# A nanobody against MraZ, swap by swap

The target is the transcriptional regulator MraZ from Chloroflexota: MLMVGNYVHNLDAKGRLTLPARFREPLASGVVITKGIGEYLDLYPIAAFEALSQRMREKVPWAERDLLRYFFAYAISDVPDRQGRILVPQMLREHAHLTLEGEVLIAGVQDHLEIWNPKLWTSRMDNITLAMLEEKIRQYSI

The starting nanobody (VHH) is: QVQLQESGGGLVQAGGSLRLSCAASGSGYIIVQMGWYRQAPGKQREFVAISILSSTDYAGSVKGRFTISRDNAKNTVYLQMNSLEPEDTAVYYCNVLFLGTYYWGQGTQVTVSA

In silico complex, binder last:
Amino acid sequence: MLMVGNYVHNLDAKGRLTLPARFREPLASGVVITKGIGEYLDLYPIAAFEALSQRMREKVPWAERDLLRYFFAYAISDVPDRQGRILVPQMLREHAHLTLEGEVLIAGVQDHLEIWNPKLWTSRMDNITLAMLEEKIRQYSI
Amino acid sequence: QVQLQESGGGLVQAGGSLRLSCAASGSGYIIVQMGWYRQAPGKQREFVAISILSSTDYAGSVKGRFTISRDNAKNTVYLQMNSLEPEDTAVYYCNVLFLGTYYWGQGTQVTVSA
Repeated sequence: MLMVGNYVHNLDAKGRLTLPARFREPLASGVVITKGIGEYLDLYPIAAFEALSQRMREKVPWAERDLLRYFFAYAISDVPDRQGRILVPQMLREHAHLTLEGEVLIAGVQDHLEIWNPKLWTSRMDNITLAMLEEKIRQYSI
Repeated sequence: QVQLQESGGGLVQAGGSLRLSCAASGSGYIIVQMGWYRQAPGKQREFVAISILSSTDYAGSVKGRFTISRDNAKNTVYLQMNSLEPEDTAVYYCNVLFLGTYYWGQGTQVTVSA
């Protein structure tokens, strides 16, 4: 399933995040939330997380097992409620600087979602230059 | 706080089977990583099997004889142990990783007689 677009939602007072409506059916059978590489969260459909997990176990050498520990140590799984909401645990909210009743930005990145503090998203995007993008496009022939 | 309740250990003759179970409570979530370790007398605790959602992996010494499975609705992990050998005698520990913390069960004794 192709996940694209940006959405601004709020956490409620309990720390529940409403998933964008277009993604609720693909995510209805469950999600995994993990720390991102950076001050954001990753949110995967179950099948996408299991595929990633299998590739990492097959390809990551024993000497690099801290990568596996990072992805699994803070991962939680849940099923969104009838309103398409999931409870983001406090430890993960702290990692991504998300506040209760505050705005969060949900970004689609092809096979999963990223959950960002909107200010940190803006800061990250403001540091991307067209020169950097043109270099990467050429490097990867895309 | 995650709490673990193990069951299913006991004494069995070589070639026999046992099924261990471990119920996790208190997380409020489906626990992604659950597994089994064992410790024989005088030895270090060793990995037996792991379940990461539907994905599984095993120590080489038990592969083909042991099967890990889970019931996500109950946050319960199982270890089906077949073709047991005296070398499988150990205290078996349930292990859960949740939000950066490892939780361990109290252990259940499995004894395999010749």

The site on MraZ joins a strand and its flanking loops to a helical surface. The nanobody's CDR1 lies along target residues Ala75 to Asp78, CDR2 meets the helix bearing Ile46, Glu50 and Arg57, and CDR3 hydrogen-bonds to the backbone of Ala73. Numbering is sequential along each chain, with no antibody scheme applied. All structures here are computed, and every statement about binding is a prediction drawn from them, not a measurement.

## Q33V

The CDR1 swap Q33V is predicted to strengthen binding. Gln33 only grazes target Phe72, as does the valine that replaces it, while binder Leu53 loses its packing against target Ile46 and Glu50. A compact nonpolar side chain may suit the neighboring ring better than an amide, but the contacts do not explain the gain. This mutant becomes the running best.

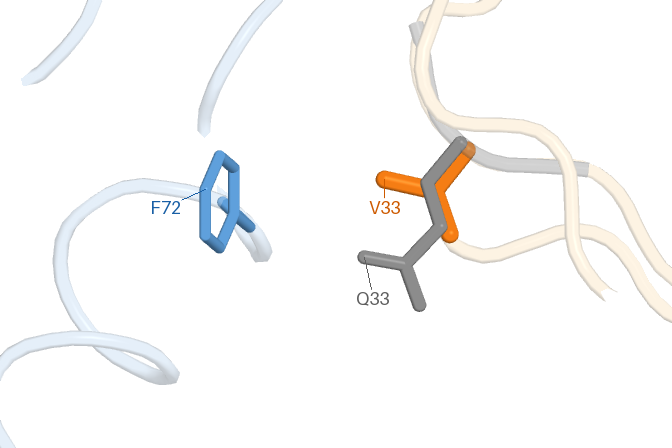
Q33V beside target Phe72, with the old side chain in gray, the new one in orange and the target in blue. In every panel, a dashed line is a polar contact in that particular model; some don't hold up in repeat predictions, and the text doesn't count them.

## Y29F and S55N

Together, Y29F and S55N leave predicted affinity about the same. Phe29 still lies against target Ile76, Asp78, Leu87 and Pro89, but lacks the hydroxyl that bonds to the Leu87 backbone. Asn55 trades serine's hydrogen bond to target Arg57 for bonds to Ser53 and the Glu50 backbone. The changes may be minor or may cancel, and neither is kept.

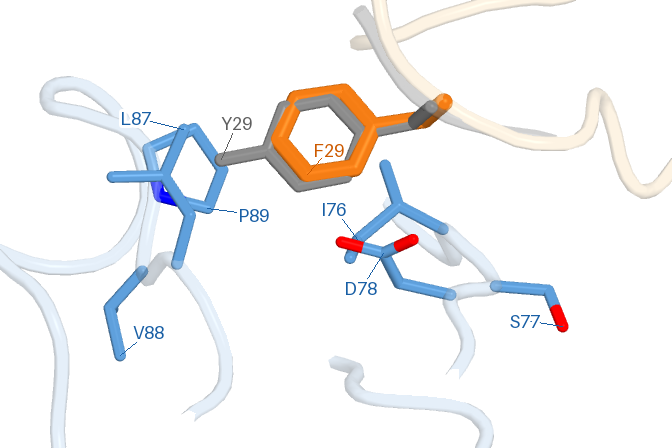
Y29F among target Ile76, Asp78, Leu87 and Pro89.

## F98Y and G100S

Pairing F98Y with G100S is expected to reduce affinity. Either ring at binder position 98 rests on target Ile76, and Ser100 keeps the backbone bond to target Ala73 while adding contact with Tyr74. No lost contact accounts for the result, although serine cannot comfortably adopt every backbone shape open to glycine. The running best stands.

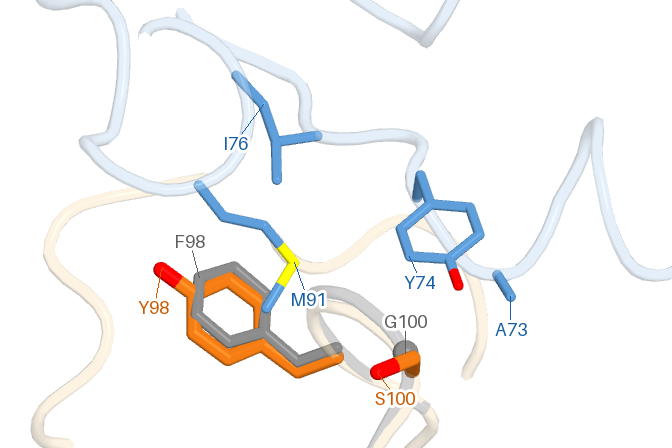
F98Y and G100S near target Ala73, Tyr74, Ile76 and Met91.

## G28R and S54Y

The mutant carrying G28R and S54Y is predicted to bind more strongly. Where Gly28 makes no lasting contact, Arg28 forms a salt bridge with target Asp78 and leans on Leu87. Tyr54 gives up serine's side-chain hydrogen bond to target Glu50, keeps the backbone one, and packs against Ile46 and Glu50.

Binder Val33, Ile52 and Leu53 also gain packing, on target Phe72, Phe49 and Ile46 respectively. The charge pair and the broader nonpolar contact could each contribute, and both swaps enter the running best.

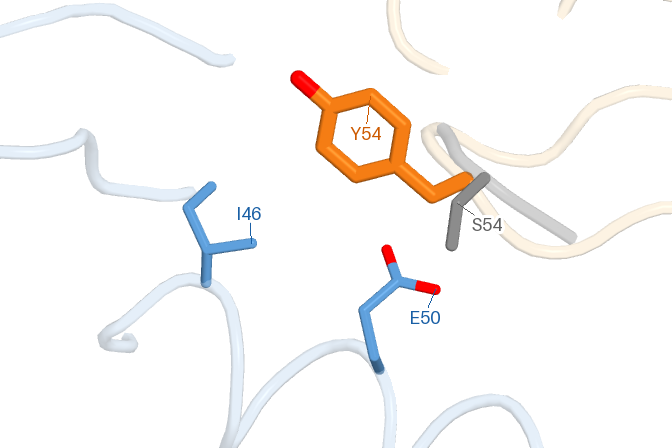
S54Y beside target Ile46 and Glu50.

## V32L

V32L is predicted to weaken binding sharply. The binder's Val32 nestles among target Phe49, Ala75, Ile76 and Ser77. Leucine touches all of these and also reaches the target's own Val32, but binder Val33 comes away from target Phe72, and binder Tyr54 and Ser55 lose their backbone bonds to target Glu50. The longer side chain probably overfills the space and props its neighbors off the surface. Valine stays.

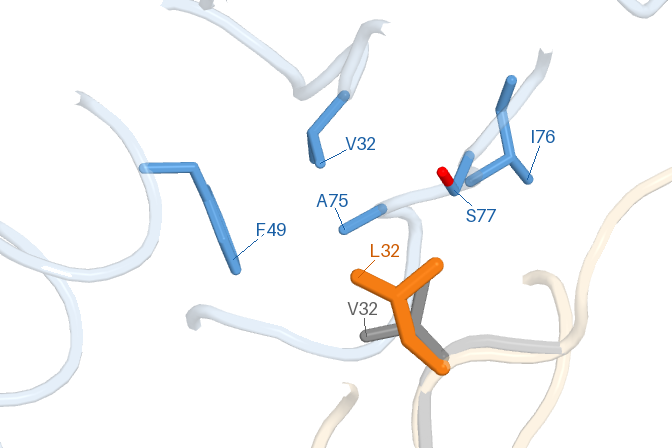
Binder swap V32L among target Val32, Phe49, Ala75, Ile76 and Ser77.

## L53F and L97F

A large loss of affinity is expected from L53F with L97F. Phe53 extends leucine's contacts with target Ile46 and Phe49 to target Val32, Glu50 and Ser77, while Phe97 remains on target Ala73. Meanwhile binder Tyr54 leaves target Ile46, and binder Ser55 loses its hydrogen bonds to Glu50. Added bulk seems to displace CDR2, though either ring could be responsible. Both swaps are dropped.

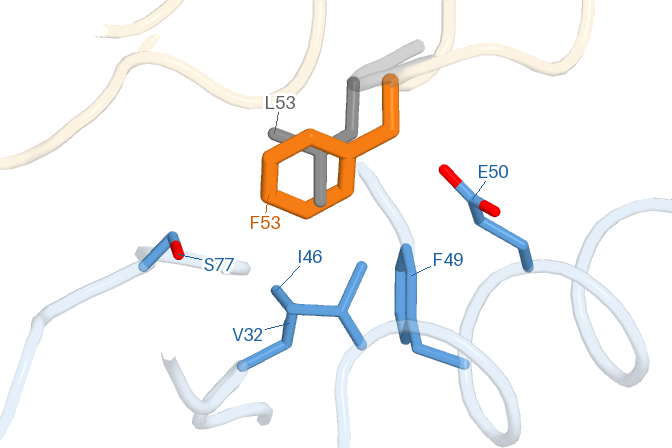
L53F among target Val32, Ile46, Phe49, Glu50 and Ser77.

## F98Y

On its own, F98Y makes no appreciable difference to predicted binding. Tyrosine rests on target Ile76 just as phenylalanine does, and the running best keeps Phe98. This points to G100S as the likelier cause of the earlier paired mutant's loss, although the surrounding design has since changed.

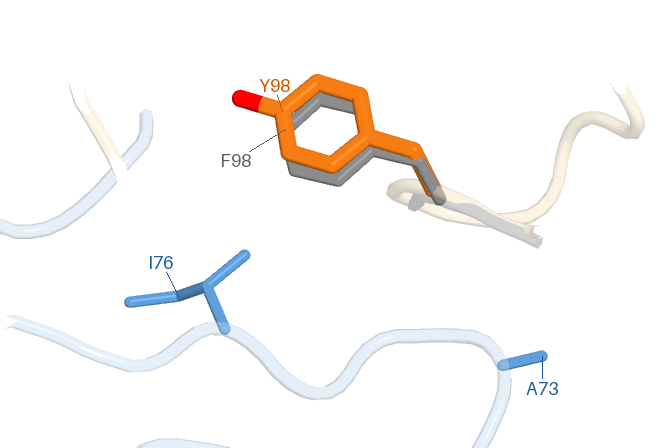
F98Y near target Ala73 and Ile76.

## V32D

The swap V32D is expected to reduce affinity greatly. The mutant cannot be placed reliably on MraZ, so its contacts are unknown. In valine's place, against target Phe49, Ala75 and Ile76, a carboxylate would presumably shed water with no positive partner to compensate. The swap is not kept.

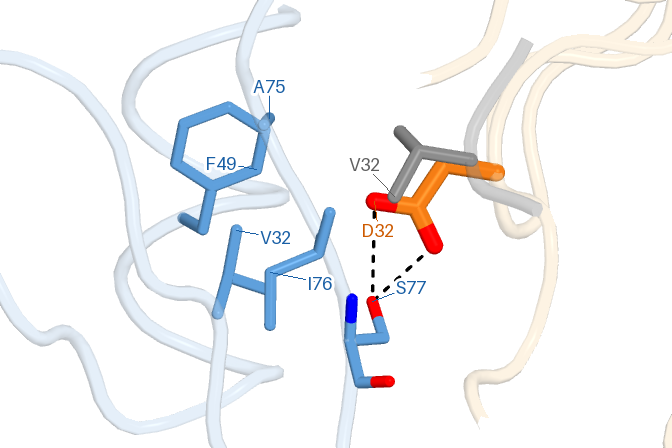
Binder swap V32D with target Val32, Phe49, Ala75, Ile76 and Ser77.

## S55T

S55T is expected to enhance affinity. Threonine preserves serine's backbone and side-chain hydrogen bonds to target Glu50, adds one to Ser53, and packs against Ser53 and Arg57. Binder Thr56 and Asp57 now engage target Arg57 too, and framework Phe47 meets target Arg65, though binder Leu99 loses target Met91. Adding a methyl group while retaining the hydroxyl appears to seat CDR2 more fully along the helix. Thr55 joins the running best.

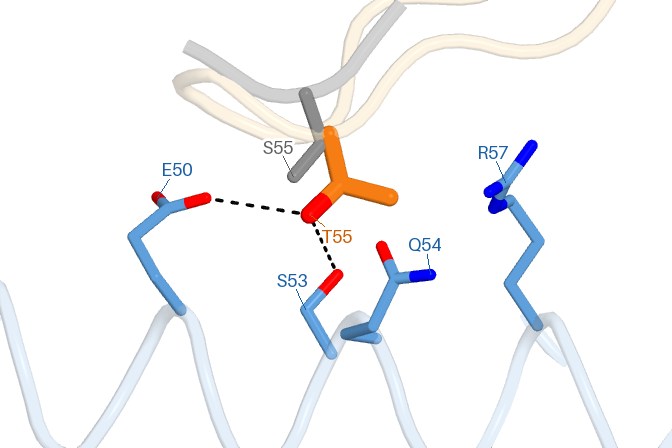
S55T beside target Glu50, Ser53, Gln54 and Arg57.

## I30Q and I50G

Combining I30Q and I50G is predicted to weaken binding. Gln30 retains isoleucine's backbone pairing and packing with target Ser77 and adds a hydrogen bond to it. Gly50, however, loses isoleucine's contact with target Arg69, and binder Phe47 parts from target Arg65. The lost packing may outweigh the gains, which include a salt bridge from binder Asp57 to target Arg57. Both isoleucines stay.

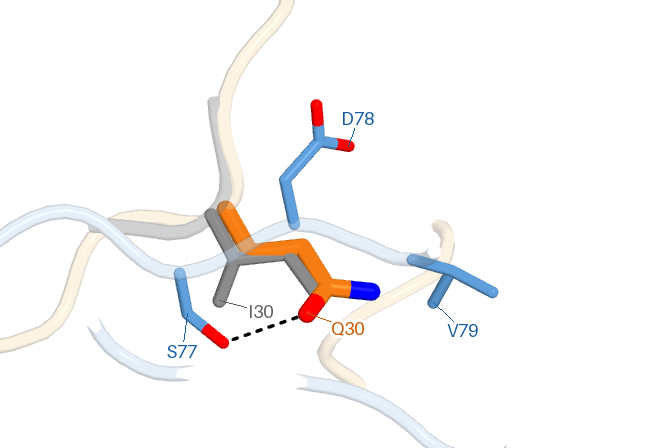
I30Q alongside target Ser77, Asp78 and Val79.

## L53R and L99Y

With L53R and L99Y, predicted binding is far weaker. No dependable model of the complex emerges. In the running best, Leu53 touches target Ile46 and Phe49, and Leu99 touches target Ile76 and Pro89. A charge may be unwelcome on the first nonpolar patch, or a larger ring on the second. Neither swap is carried forward.

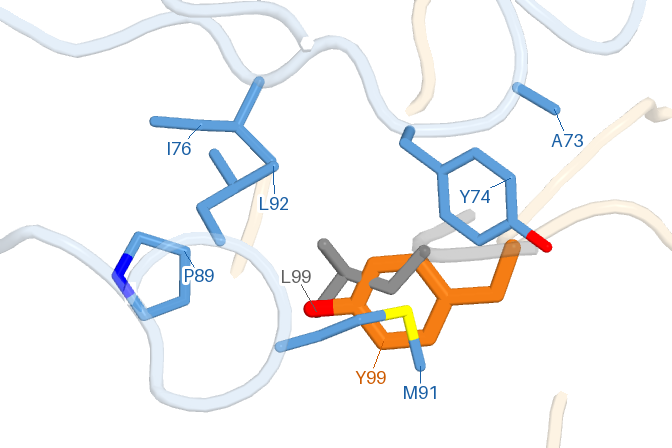
L99Y near target Ala73, Ile76, Pro89 and Met91.

## I52M and T56E

Lower affinity is expected for I52M with T56E. Ile52 spans target Phe49 and Phe72, whereas methionine holds only Phe72. Glu56 keeps the backbone bond to target Arg57 but forms no salt bridge with it. Binder Val32, Phe47 and Thr55 also lose some packing. Branched isoleucine may fit between the rings better than a flexible chain, though the two swaps cannot be separated. The running best is unchanged.

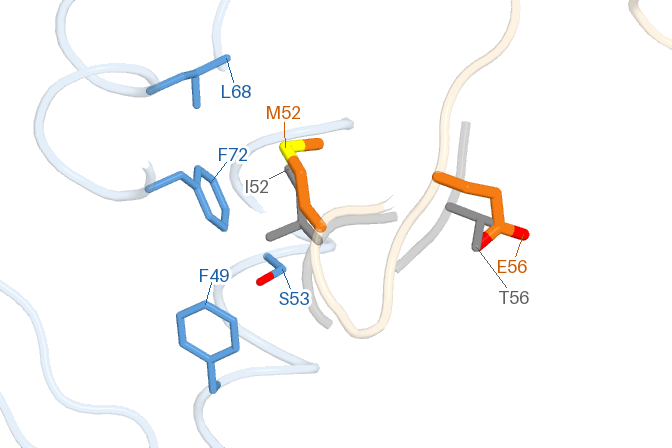
I52M and T56E with target Phe49, Ser53, Leu68 and Phe72.

## L53A and L97N

L53A and L97N together are predicted to weaken binding severely. The mutant's position on the target is too uncertain to yield contacts. Alanine is probably too short to cover target Ile46 and Phe49 as Leu53 does, and asparagine puts a polar amide where Leu97 rests on target Arg69 and Ala73. Both leucines are retained.

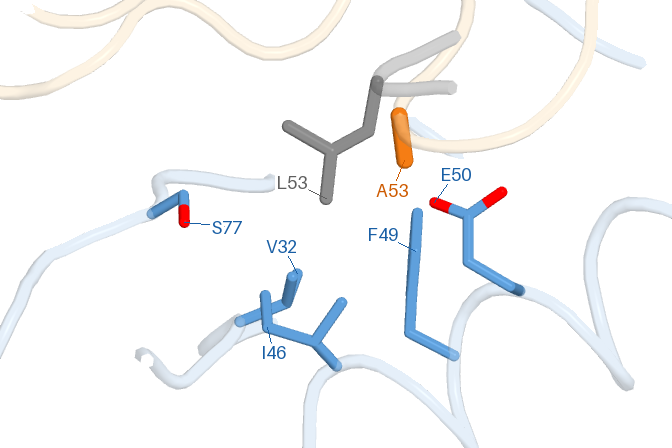
L53A, laid onto the earlier design's pose, with target Val32, Ile46, Phe49, Glu50 and Ser77.

## A59P and Y102L

The pair A59P and Y102L is predicted to strengthen binding. Proline sits against target Trp62, as alanine does. Leu102 only brushes target Arg69, on which the tyrosine packs, while binder Leu97 gains contact with target Tyr70. Proline's rigid ring may suit the tryptophan face, or the smaller residue at 102 may let CDR3 settle. Both swaps pass into the running best.

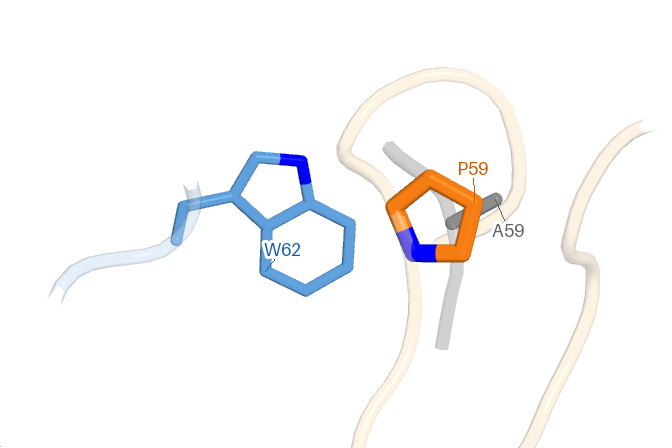
A59P beside target Trp62.

## V32T and G100I

Affinity is expected to fall steeply with V32T and G100I. The mutant has no trustworthy bound structure. Threonine matches valine in shape but would bring a hydroxyl toward target Phe49 and Ile76, and isoleucine could distort the loop where Gly100 bonds to the backbone of target Ala73. Either might suffice, and neither is adopted.

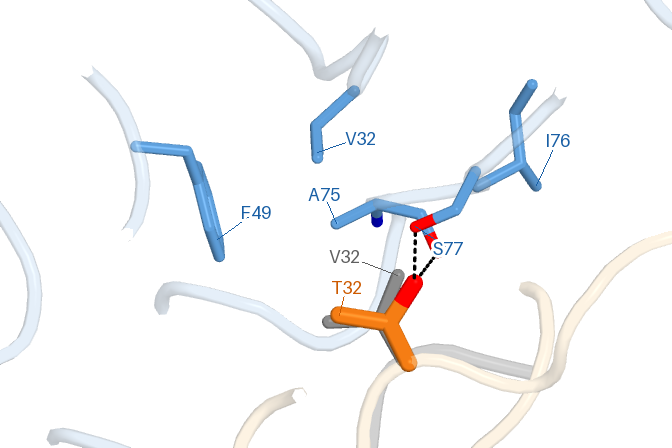
Binder swap V32T with target Val32, Phe49, Ala75, Ile76 and Ser77.

## Y29E and I30V

Y29E with I30V is predicted to weaken binding greatly. Again the mutant cannot be placed with confidence. Glutamate removes the ring that covers target Ile76, Leu87 and Pro89 and would set a negative charge near Asp78. That looks more disruptive than shortening Ile30, whose backbone pairing with target Ser77 valine could in principle preserve, but neither swap is tested alone. The running best stands.

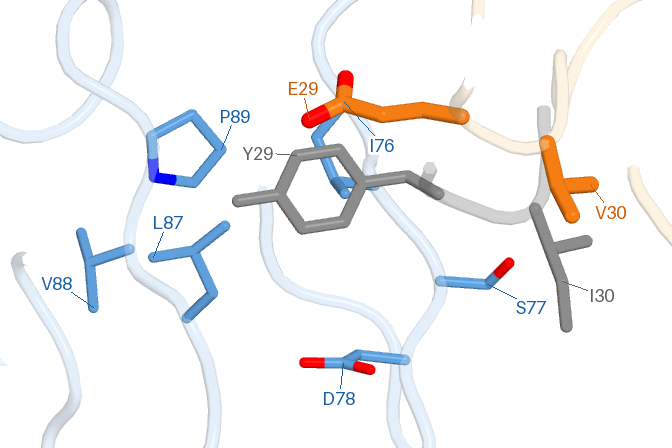
Y29E and I30V with target Ile76, Ser77, Asp78, Leu87 and Pro89.

## The final design

The best design overall carries G28R, Q33V, S54Y, S55T, A59P and Y102L, and is predicted to bind far more strongly than the starting nanobody.

Its sequence is: QVQLQESGGGLVQAGGSLRLSCAASGSRYIIVVMGWYRQAPGKQREFVAISILYTTDYPGSVKGRFTISRDNAKNTVYLQMNSLEPEDTAVYYCNVLFLGTLYWGQGTQVTVSA

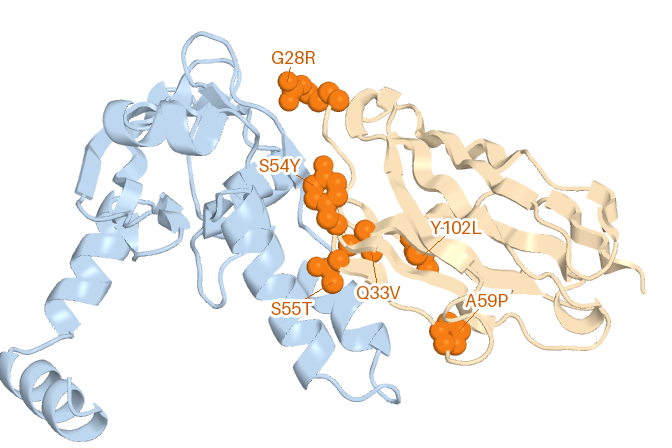
The final complex, with MraZ in pale blue, the nanobody in pale orange and the side chains that differ from the start as orange spheres.

## What MraZ wants from a binder

Along the target's strands, the predictions favor a closely fitted CDR1: an aromatic ring at binder position 29 over Ile76, Leu87 and Pro89, backbone pairing from position 30 to Ser77, and valine at 32 against Phe49 and Ala75. Valine is also preferred to glutamine at 33. Binder Arg28, favored together with Tyr54, complements target Asp78.

Against the helices, they favor branched nonpolar side chains at binder positions 50, 52 and 53, facing target Arg69, Phe72 and Phe49, and threonine at 55, which both packs and hydrogen-bonds. Binder Pro59, favored together with Leu102, meets target Trp62. In CDR3, the preferred design keeps leucines at 97 and 99, a ring at 98 and glycine at 100, with the backbones of 99 and 100 bonded to target Ala73.

The predictions argue against extra length or negative charge at binder position 32. With less certainty, because the swaps come in pairs, they also disfavor an acid at 29, a side chain at 100, and enlarging, shortening or charging Leu53. A new contact is expected to help most when it leaves the neighboring residues well seated.